Scientist: The target is the bacterial flagellin modification protein PseA: MKYCKKCVMPDTRPGITFDSDGVCMPCKNHERKQKVDYEARFEEFKKLCDKYRGCNGDSWDCAIAVSGGKDSHFQTYMMKEVMGMNPILFSVEDNFSMTEAGRHNLRNISEAFGCHLITLKPDLRTQKALMRKTFEKYGKPTWFIDRLIYTYPIHMALKFNTPLLVYGENVSYEYGGGDSEETYSAREILSNGVASDIPLEELIDENLSKKDLELTIAPPPLLLVS

The starting minibinder is: GDDIDLLTSADRAAVLDLFFDTFDEEAAENGEDADAYRLIEIAAGDIDENGEVRRVTFTLYNESKGLYLAWIYVKKDGKWVLDEVEEIPAN

Predicted complex (target, then binder):
Amino acid sequence: MKYCKKCVMPDTRPGITFDSDGVCMPCKNHERKQKVDYEARFEEFKKLCDKYRGCNGDSWDCAIAVSGGKDSHFQTYMMKEVMGMNPILFSVEDNFSMTEAGRHNLRNISEAFGCHLITLKPDLRTQKALMRKTFEKYGKPTWFIDRLIYTYPIHMALKFNTPLLVYGENVSYEYGGGDSEETYSAREILSNGVASDIPLEELIDENLSKKDLELTIAPPPLLLVS
Amino acid sequence: GDDIDLLTSADRAAVLDLFFDTFDEEAAENGEDADAYRLIEIAAGDIDENGEVRRVTFTLYNESKGLYLAWIYVKKDGKWVLDEVEEIPAN
């Protein structure tokens, strides 16, 4: 098993290949894309921000899904300082994967940019039950969290009436349009990734009810930026 | 890389239960001082001539110590057990 030198992505992820330098092709493609079309992507993104800036008066006009990684800091800086937006931050605290360093990084982002942060901590018993079921049935022990990191911010953006939602993950599938490796619609990620749909009836039982899975259901279509 | 797909449903359930027991035992022993762990990966290995998986490794990041760990489970006499906990050097 190998890991990408740049993003630490394992070579076991579907569709991932590595070059001779040990860098995964998504990172390689991302570097090339950034250098070639940064100006065009920036102008397109600026136009999108212009469309929504101030849409809610003094309240939040966009939301950012943050993980505490370096991309989260950059995305918050971009939205708040460069684009002049007023973002609210949403994060998921995985019972097994959120570190104290990650929590510290989230606090730093919130404090540095003066943004409210709202964190979902899933119920531990529910998370264990879903890890068991999805691992047993599908070999996907992290499906619940992998799903929530995309669906929870959508639910919150709807509740806070923020029509623009930005994902700050450092994965080439997370942002912008382009070829299939760079299509970043949250719905495409939820449809084609490790967090793809599992029918609710396959998950519901005496220990898992519809309410336990409610936040994993993608809301009806709306315009999202990933 | 796709050797995890060779695990049967029963083996997946058994090894995950052991992982939860290991995690819960750590929490019970240390209470509020328990190490914080992040699950990075689950990998299967040690495939025998019949295609049966004999080892499952949970790769964790121990935030409290700043290092990667492997919790290694092996199948002995038809039963899964925790075999060892290893530090994994950073690459």
């Amino acid at each position: 098993m190998k890991y990408c030198k740049k993003c630490v992505m394992p070579d076991t992820r579907p569709g991932i290949t590595f070059d001779s330098d040990g860098v995964c092709m998504p990172c390689k493609n991302h570097e090339r894309k950034q250098k070639v079309d940064y100006e065009a992507r920036f102008e397109e993104f600026k136009k999108l921000c212009d469309k929504y800036r101030g849409c809610n008066g003094d309240s939040w006009d966009c939301a950012i899904a943050v993980s505490g990684g370096k991309d989260s800091h950059f995305q918050t800086y971009m939205m708040k300082e460069v684009m002049g937006m007023n973002p609210i931050l949403f994060s998921v605290e995985d019972n097994f994967s959120m570190t104290e360093a990650g929590r510290h990084n989230l606090r730093n982002i919130s404090e540095a940019f003066g943004c409210h942060l709202i964190t979902l901590k899933p119920d531990l018993r529910t998370q264990k039950a879903l890890m068991r079921k999805t691992f047993e049935k599908y070999g996907k022990p992290t499906w619940f969290i992998d799903r929530l990191i995309y669906t929870y911010p959508i639910h919150m953006a709807l509740k806070f009436n923020t029509p623009l939602l930005v994902y700050g993950e450092n994965v080439s599938y997370e942002y912008g349009g382009g070829d299939s490796e760079e299509t970043y619609s949250a719905r495409e990620i939820l449809s084609n990734g490790v967090a793809s749909d599992i029918p609710l009836e396959e998950l519901i039982d005496e220990n898992l009810s519809k309410k336990d899975l409610e936040l994993t259901i993608a809301p009806p279509p709306l315009l999202l930026v990933s | 890389g796709d050797d995890i797909d060779l695990l049967t449903s029963a083996d997946r359930a058994a090894v995950l239960d052991l992982f939860f027991d290991t995690f819960d035992e750590e929490a019970a022993e240390n209470g509020e001082d328990a190490d914080a762990y992040r699950l990075i990966e689950i990998a299967a290995g040690d495939i025998d001539e019949n295609g049966e998986v004999r080892r499952v490794t949970f790769t964790l990041y121990n935030e409290s110590k700043g290092l990667y760990l492997a919790w290694i489970y092996v199948k002995k006499d038809g039963k899964w057990v925790l075999d060892e906990v290893e530090e994994i050097p950073a690459n």

All structures, and all verdicts on binding, are computed rather than measured.

Suppose the first step swaps R to Y at position 12 and F to H at position 23, in the binder's first helix. R12 touches the target's F135, E136 and G139, hydrogen-bonding to F135's backbone, while F23 meets target F96. Is that an upgrade?

Colleague: No, a predicted downgrade, with no reliable pose. Either lost set of contacts could be responsible.

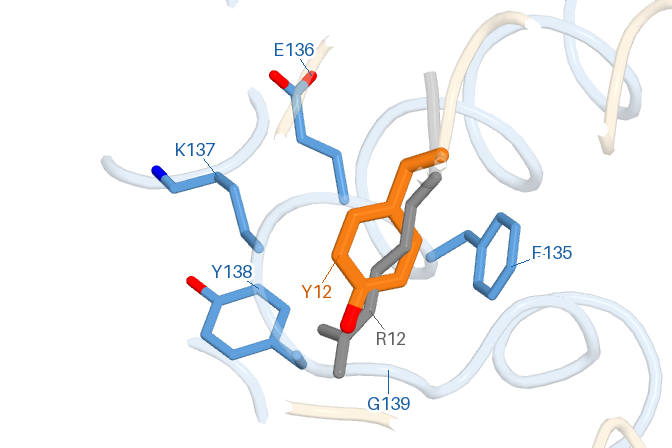
R to Y at position 12, old side chain gray and new orange, with target F135 through G139 in blue. Throughout, dashed lines are the polar contacts of just the one model drawn; a bond that most other predictions lack is treated as absent in the text.

Scientist: Binder L16 lies against target M131, R132 and F135, and R38, on the first strand, against target S97 and T99. Is L to M at position 16 with R to K at position 38 an upgrade?

Colleague: Yes, a predicted upgrade, and it becomes the parent sequence. M16 keeps R132 and F135. K38 adds a hydrogen bond to target M98's backbone, despite nearing the target's positive R103, while binder R12 loses its backbone bond. The new bond may help, but neither substitution is isolated.

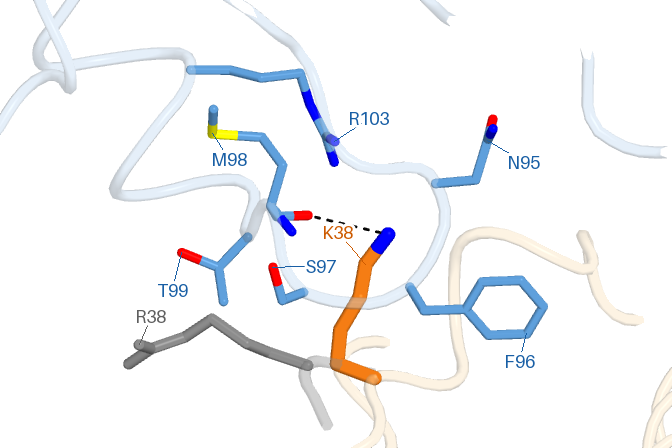
R to K at position 38, with target N95 through T99 and R103.

Scientist: How do F to N at position 20 and F to W at position 23 compare? Both helix residues touch target K128; F20 also meets M131, and F23 meets F96.

Colleague: The variant probably underperforms the parent sequence by far, and has no dependable pose. Polar asparagine may sacrifice hydrophobic packing, or tryptophan may be too bulky.

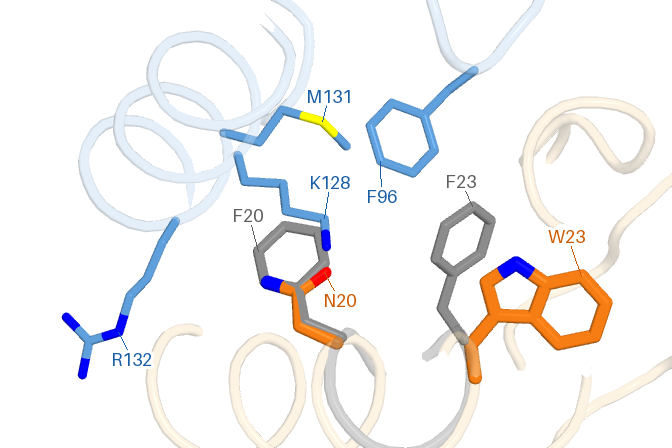
F to N at position 20 and F to W at position 23, overlaid on the earlier pose, with target F96, K128, M131 and R132.

Scientist: Binder D17 rests on target R132, forming a salt bridge. Where does D to E at position 17 land?

Colleague: Below the parent sequence, as modelled. The bridge survives, but the packing goes, as does binder K38's hydrogen bond. The longer side chain may fit less snugly.

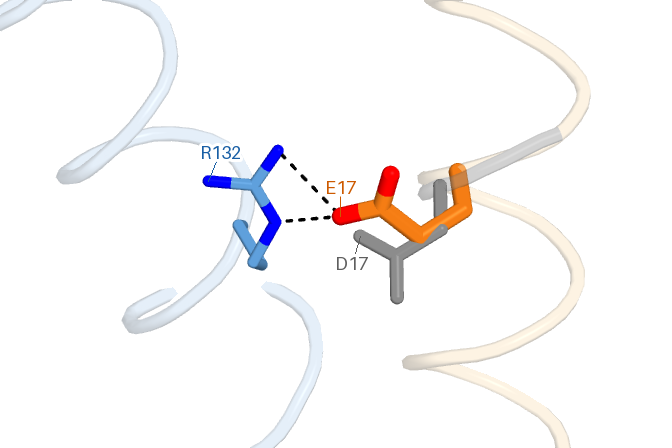
D to E at position 17, with target R132.

Scientist: Further along the helix, D24 pairs with target K128. Would D to Q at position 24 be an upgrade?

Colleague: No, a computed downgrade. Neutral glutamine makes no lasting contact, and binder K38's hydrogen bond disappears. Gains elsewhere apparently fail to cover the lost salt bridge.

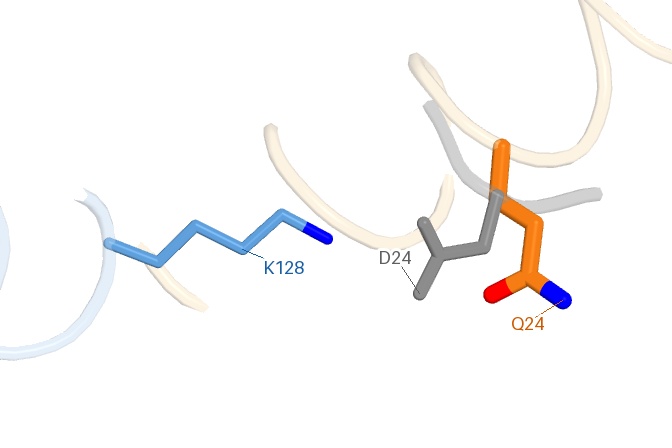
D to Q at position 24, with target K128.

Scientist: Is F to I at position 19 with D to P at position 24 an upgrade? Binder F19 touches target F96, and D24 has that bridge.

Colleague: No, a predicted sideways move, so the parent sequence stays. Neither new residue holds a contact, but binder R12 and V15 gain contacts with target F135, and M16 with target M131, perhaps compensating.

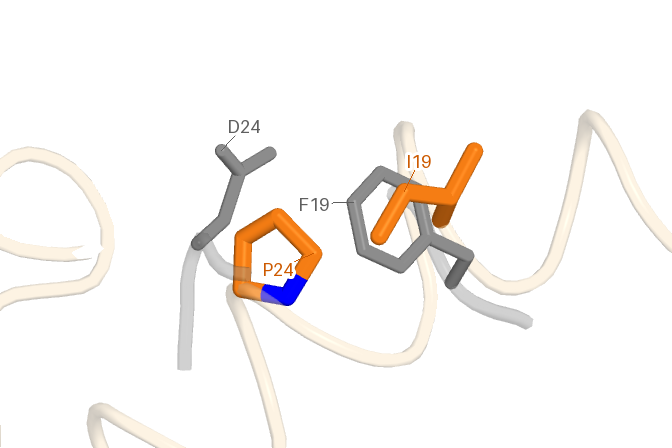
F to I at position 19 and D to P at position 24, with the old binder overlaid on the new pose.

Scientist: Evaluate S to K at position 9 with R to Y at position 12. Early in the helix, S9 hydrogen-bonds to target E136's backbone, and R12 lies against target F135, E136 and G139.

Colleague: It is expected to underperform badly. No trustworthy pose emerges, so losing this end's grip is only a plausible explanation.

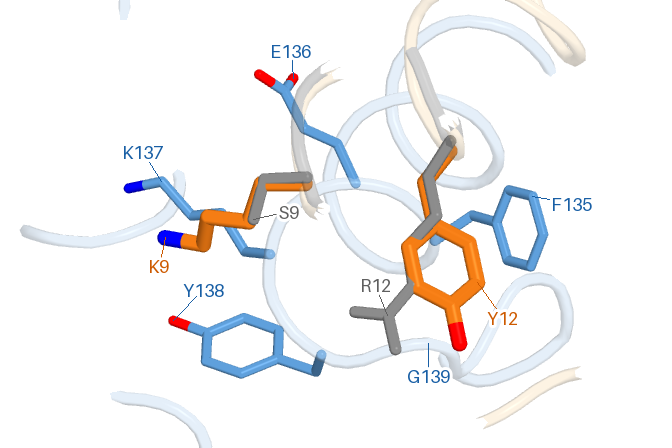
S to K at position 9 and R to Y at position 12, overlaid on the earlier pose, with target F135 through G139.

Scientist: Where does L to Y at position 7 with R to A at position 12 land? Binder loop residue L7 grazes target F135, which R12 also contacts.

Colleague: Far below the parent sequence in the predictions, with its placement uncertain. Alanine lacks arginine's reach, though the tyrosine could also hurt.

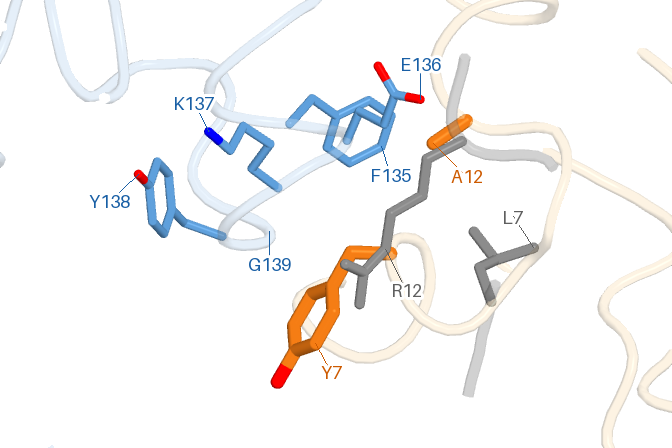
L to Y at position 7 and R to A at position 12, with target F135 through G139.

Scientist: Binder loop residue I4 also leans on target F135. Would I to N at position 4 with R to I at position 12 be an upgrade?

Colleague: No, a large predicted downgrade, without a convincing pose. Every variant replacing R12 fares worse, suggesting its long, hydrogen-bonding side chain matters, although it never changes alone.

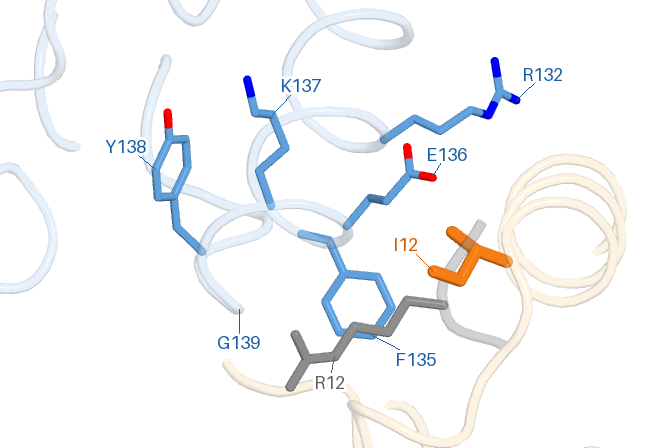
R to I at position 12, with target R132 and F135 through G139.

Scientist: Binder D35, in a loop, only brushes target N95 and K121. Is D to L at position 35 an upgrade?

Colleague: Yes, a computed upgrade, and the new parent sequence. L35 merely skims target F96, but the binder shifts: its D33 bridges to target R103, though near negative E100, and its A36 meets target T99. Binder K38 and L39 lose their hydrogen bonds. Removing the charge may let the loop settle better.

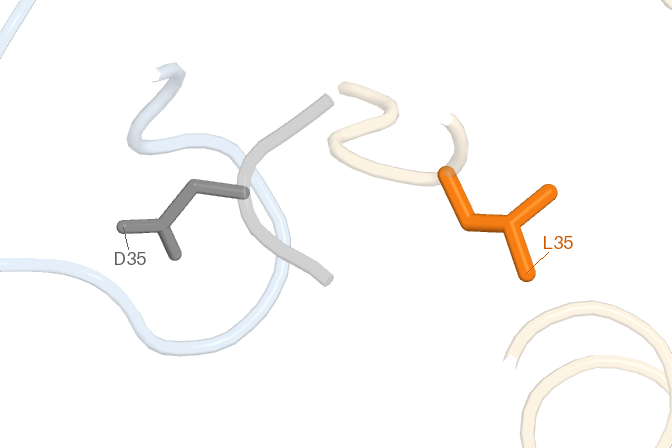
D to L at position 35, with the old binder overlaid on the new pose.

Scientist: How does L to V at position 35 with L to K at position 39 compare? L35 has that light contact, and strand residue L39 touches target P141.

Colleague: It is predicted to outperform by a wide margin, and becomes the parent sequence. V35 still skims F96, and K39 has no stable partner. Binder F20, D33 and Y37 gain packing against target R132, T99 and F96 respectively, while D33 loses both charge interactions. The benefit looks indirect, and could come from either substitution.

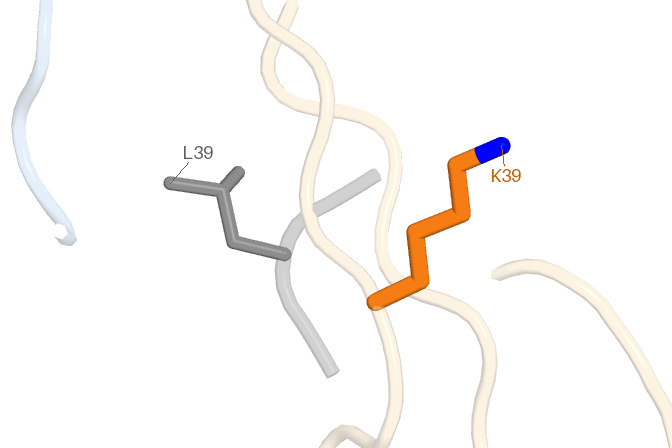
L to K at position 39, with the old binder overlaid on the new pose.

Scientist: Where does D to P at position 3 with F to K at position 20 land? Binder loop residue D3 has no regular contact, whereas F20 nestles among target F96, K128, M131 and R132.

Colleague: Far below, by prediction, with no settled pose. Lysine probably suits that site poorly, putting positive charge beside K128 and R132, though proline may contribute.

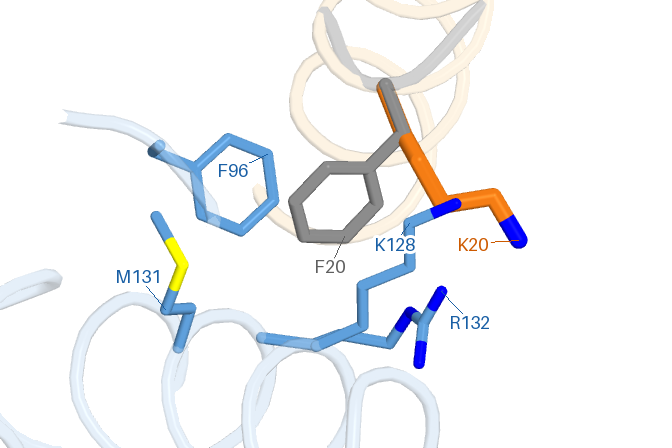
F to K at position 20, overlaid on the earlier pose, with target F96, K128, M131 and R132.

Scientist: Binder D33 touches target T99 and hydrogen-bonds to E100's backbone, while V35 grazes target F96. Would D to S at position 33 with V to Y at position 35 be an upgrade?

Colleague: No, a steep modelled downgrade. S33 loses those contacts, Y35 meets target N95, and binder M16 and F20 lose some packing. Serine may be too short, or tyrosine too large.

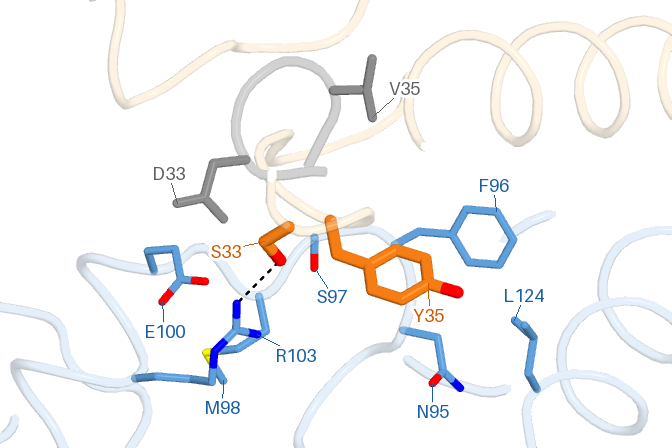
D to S at position 33 and V to Y at position 35, old binder overlaid on the new pose, with target residues including N95, F96 and E100.

Scientist: Is F to Y at positions 20 and 23 an upgrade? Both rings touch target F96, and F20 also meets target K128, M131 and R132.

Colleague: No, a large predicted downgrade. Y20 hydrogen-bonds to the backbones of K128 and R132, and Y23 to that of F96. Stripping water from the hydroxyls may cost more than those bonds repay.

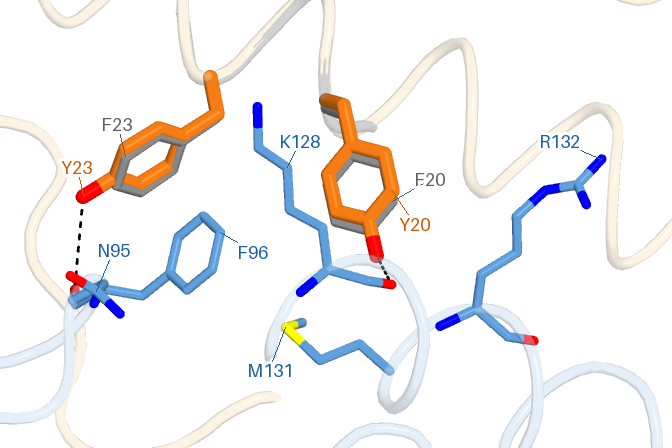
F to Y at positions 20 and 23, old binder overlaid on the new pose, with target N95, F96, K128, M131 and R132.

Scientist: Evaluate V to D at position 35, where valine lightly touches target F96.

Colleague: It probably underperforms the parent sequence severely. D35 finds no steady partner, the pose moves, and binder D33 and A36 lose their hold on target T99, E100 and S97. Negative charge here seems to unseat the loop.

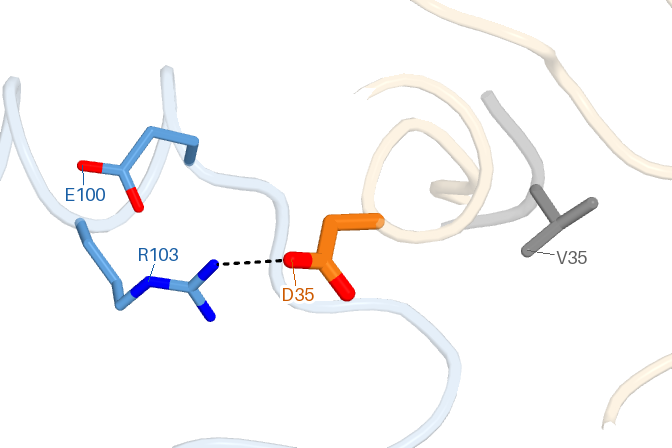
V to D at position 35, old binder overlaid on the new pose, with target E100 and R103.

Scientist: Binder strand residue I42 sits against target F135 and P141. Where does I to V at position 42 land?

Colleague: Far below the parent sequence, as computed. Valine keeps both partners, though binder Y37 loses its packing against target F96. The smaller side chain may fill the space less well, but the contacts hardly explain so large a drop.

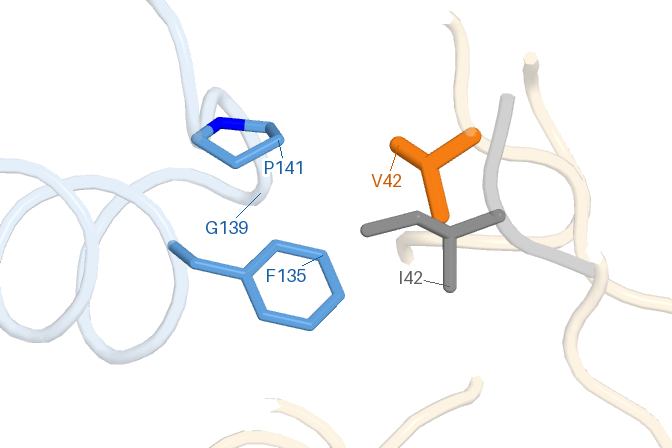
I to V at position 42, with target F135, G139 and P141.

Scientist: Suppose we swap F to V at position 23, beside target F96, and D to H at position 33, beside target T99 and E100. An upgrade?

Colleague: No, a predicted downgrade. V23 loses contact, H33 only brushes target L124, and binder R12 and Y37 lose backbone bonds to target F135 and F96. Either substitution could loosen the fit.

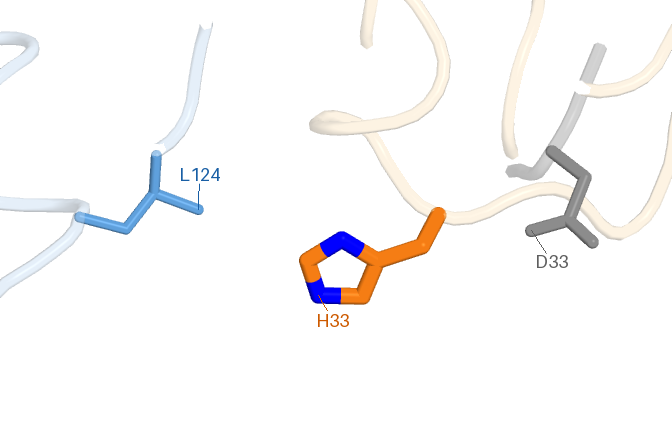
D to H at position 33, old binder overlaid on the new pose, with target L124.

Scientist: Is S to K at position 9 with D to L at position 33 an upgrade? Binder S9 touches target E136, and D33 holds target T99 and E100.

Colleague: No, a large computed downgrade. K9 scarcely reaches E136. L33 keeps T99, but binder E32 takes over the E100 bond, and Y37 loses its backbone bond to target F96. Loop rearrangement may be responsible, as may the lysine.

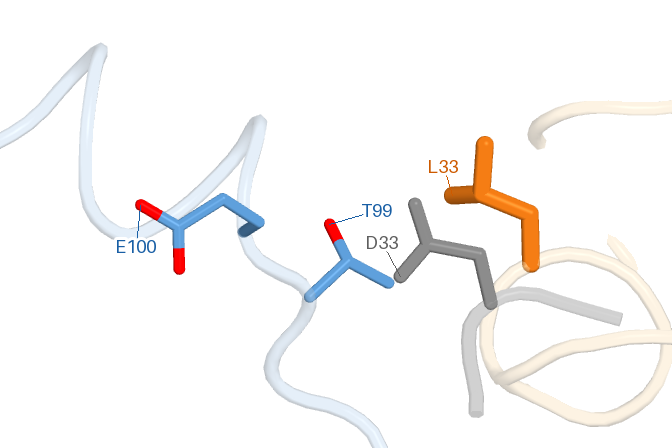
D to L at position 33, with target T99 and E100.

Scientist: Which design ranks highest overall?

Colleague: The one from step eleven, predicted to bind far better than the start. It carries M16, V35, K38 and K39: GDDIDLLTSADRAAVMDLFFDTFDEEAAENGEDAVAYKKIEIAAGDIDENGEVRRVTFTLYNESKGLYLAWIYVKKDGKWVLDEVEEIPAN

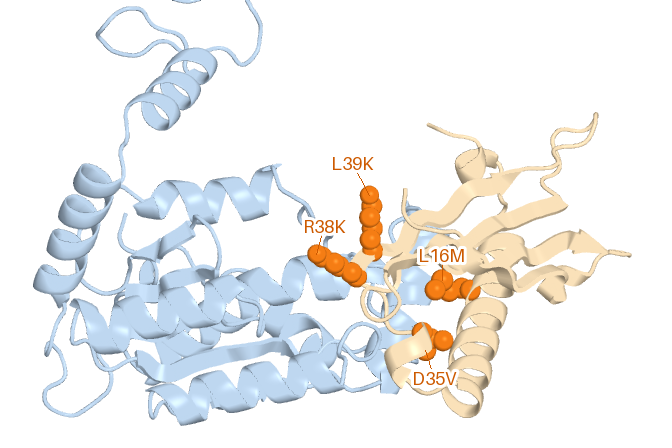
The final complex, target pale blue and binder pale orange, with side chains that differ from the start as orange spheres.

Scientist: What does this target want from a binder?

Colleague: The predictions favor a hydrophobic helix face, with binder M16, F20 and F23 covering target F96, M131 and F135. Binder I4 and I42 also meet F135, with isoleucine preferred over valine at 42. Around them, the binder does best with small S9, R12 bonding to the target backbone, and D17 and D24 pairing with target R132 and K128, though losing the latter bridge can be offset. In the binder's loop, they favor a modest nonpolar residue at 35, with D33 and Y37 bonding to the backbones of target E100 and F96.

They disfavor negative charge at 35 and a longer acid at 17. Judging only from paired substitutions, they also argue against replacing R12 or D33, or making positions 20 and 23 more polar.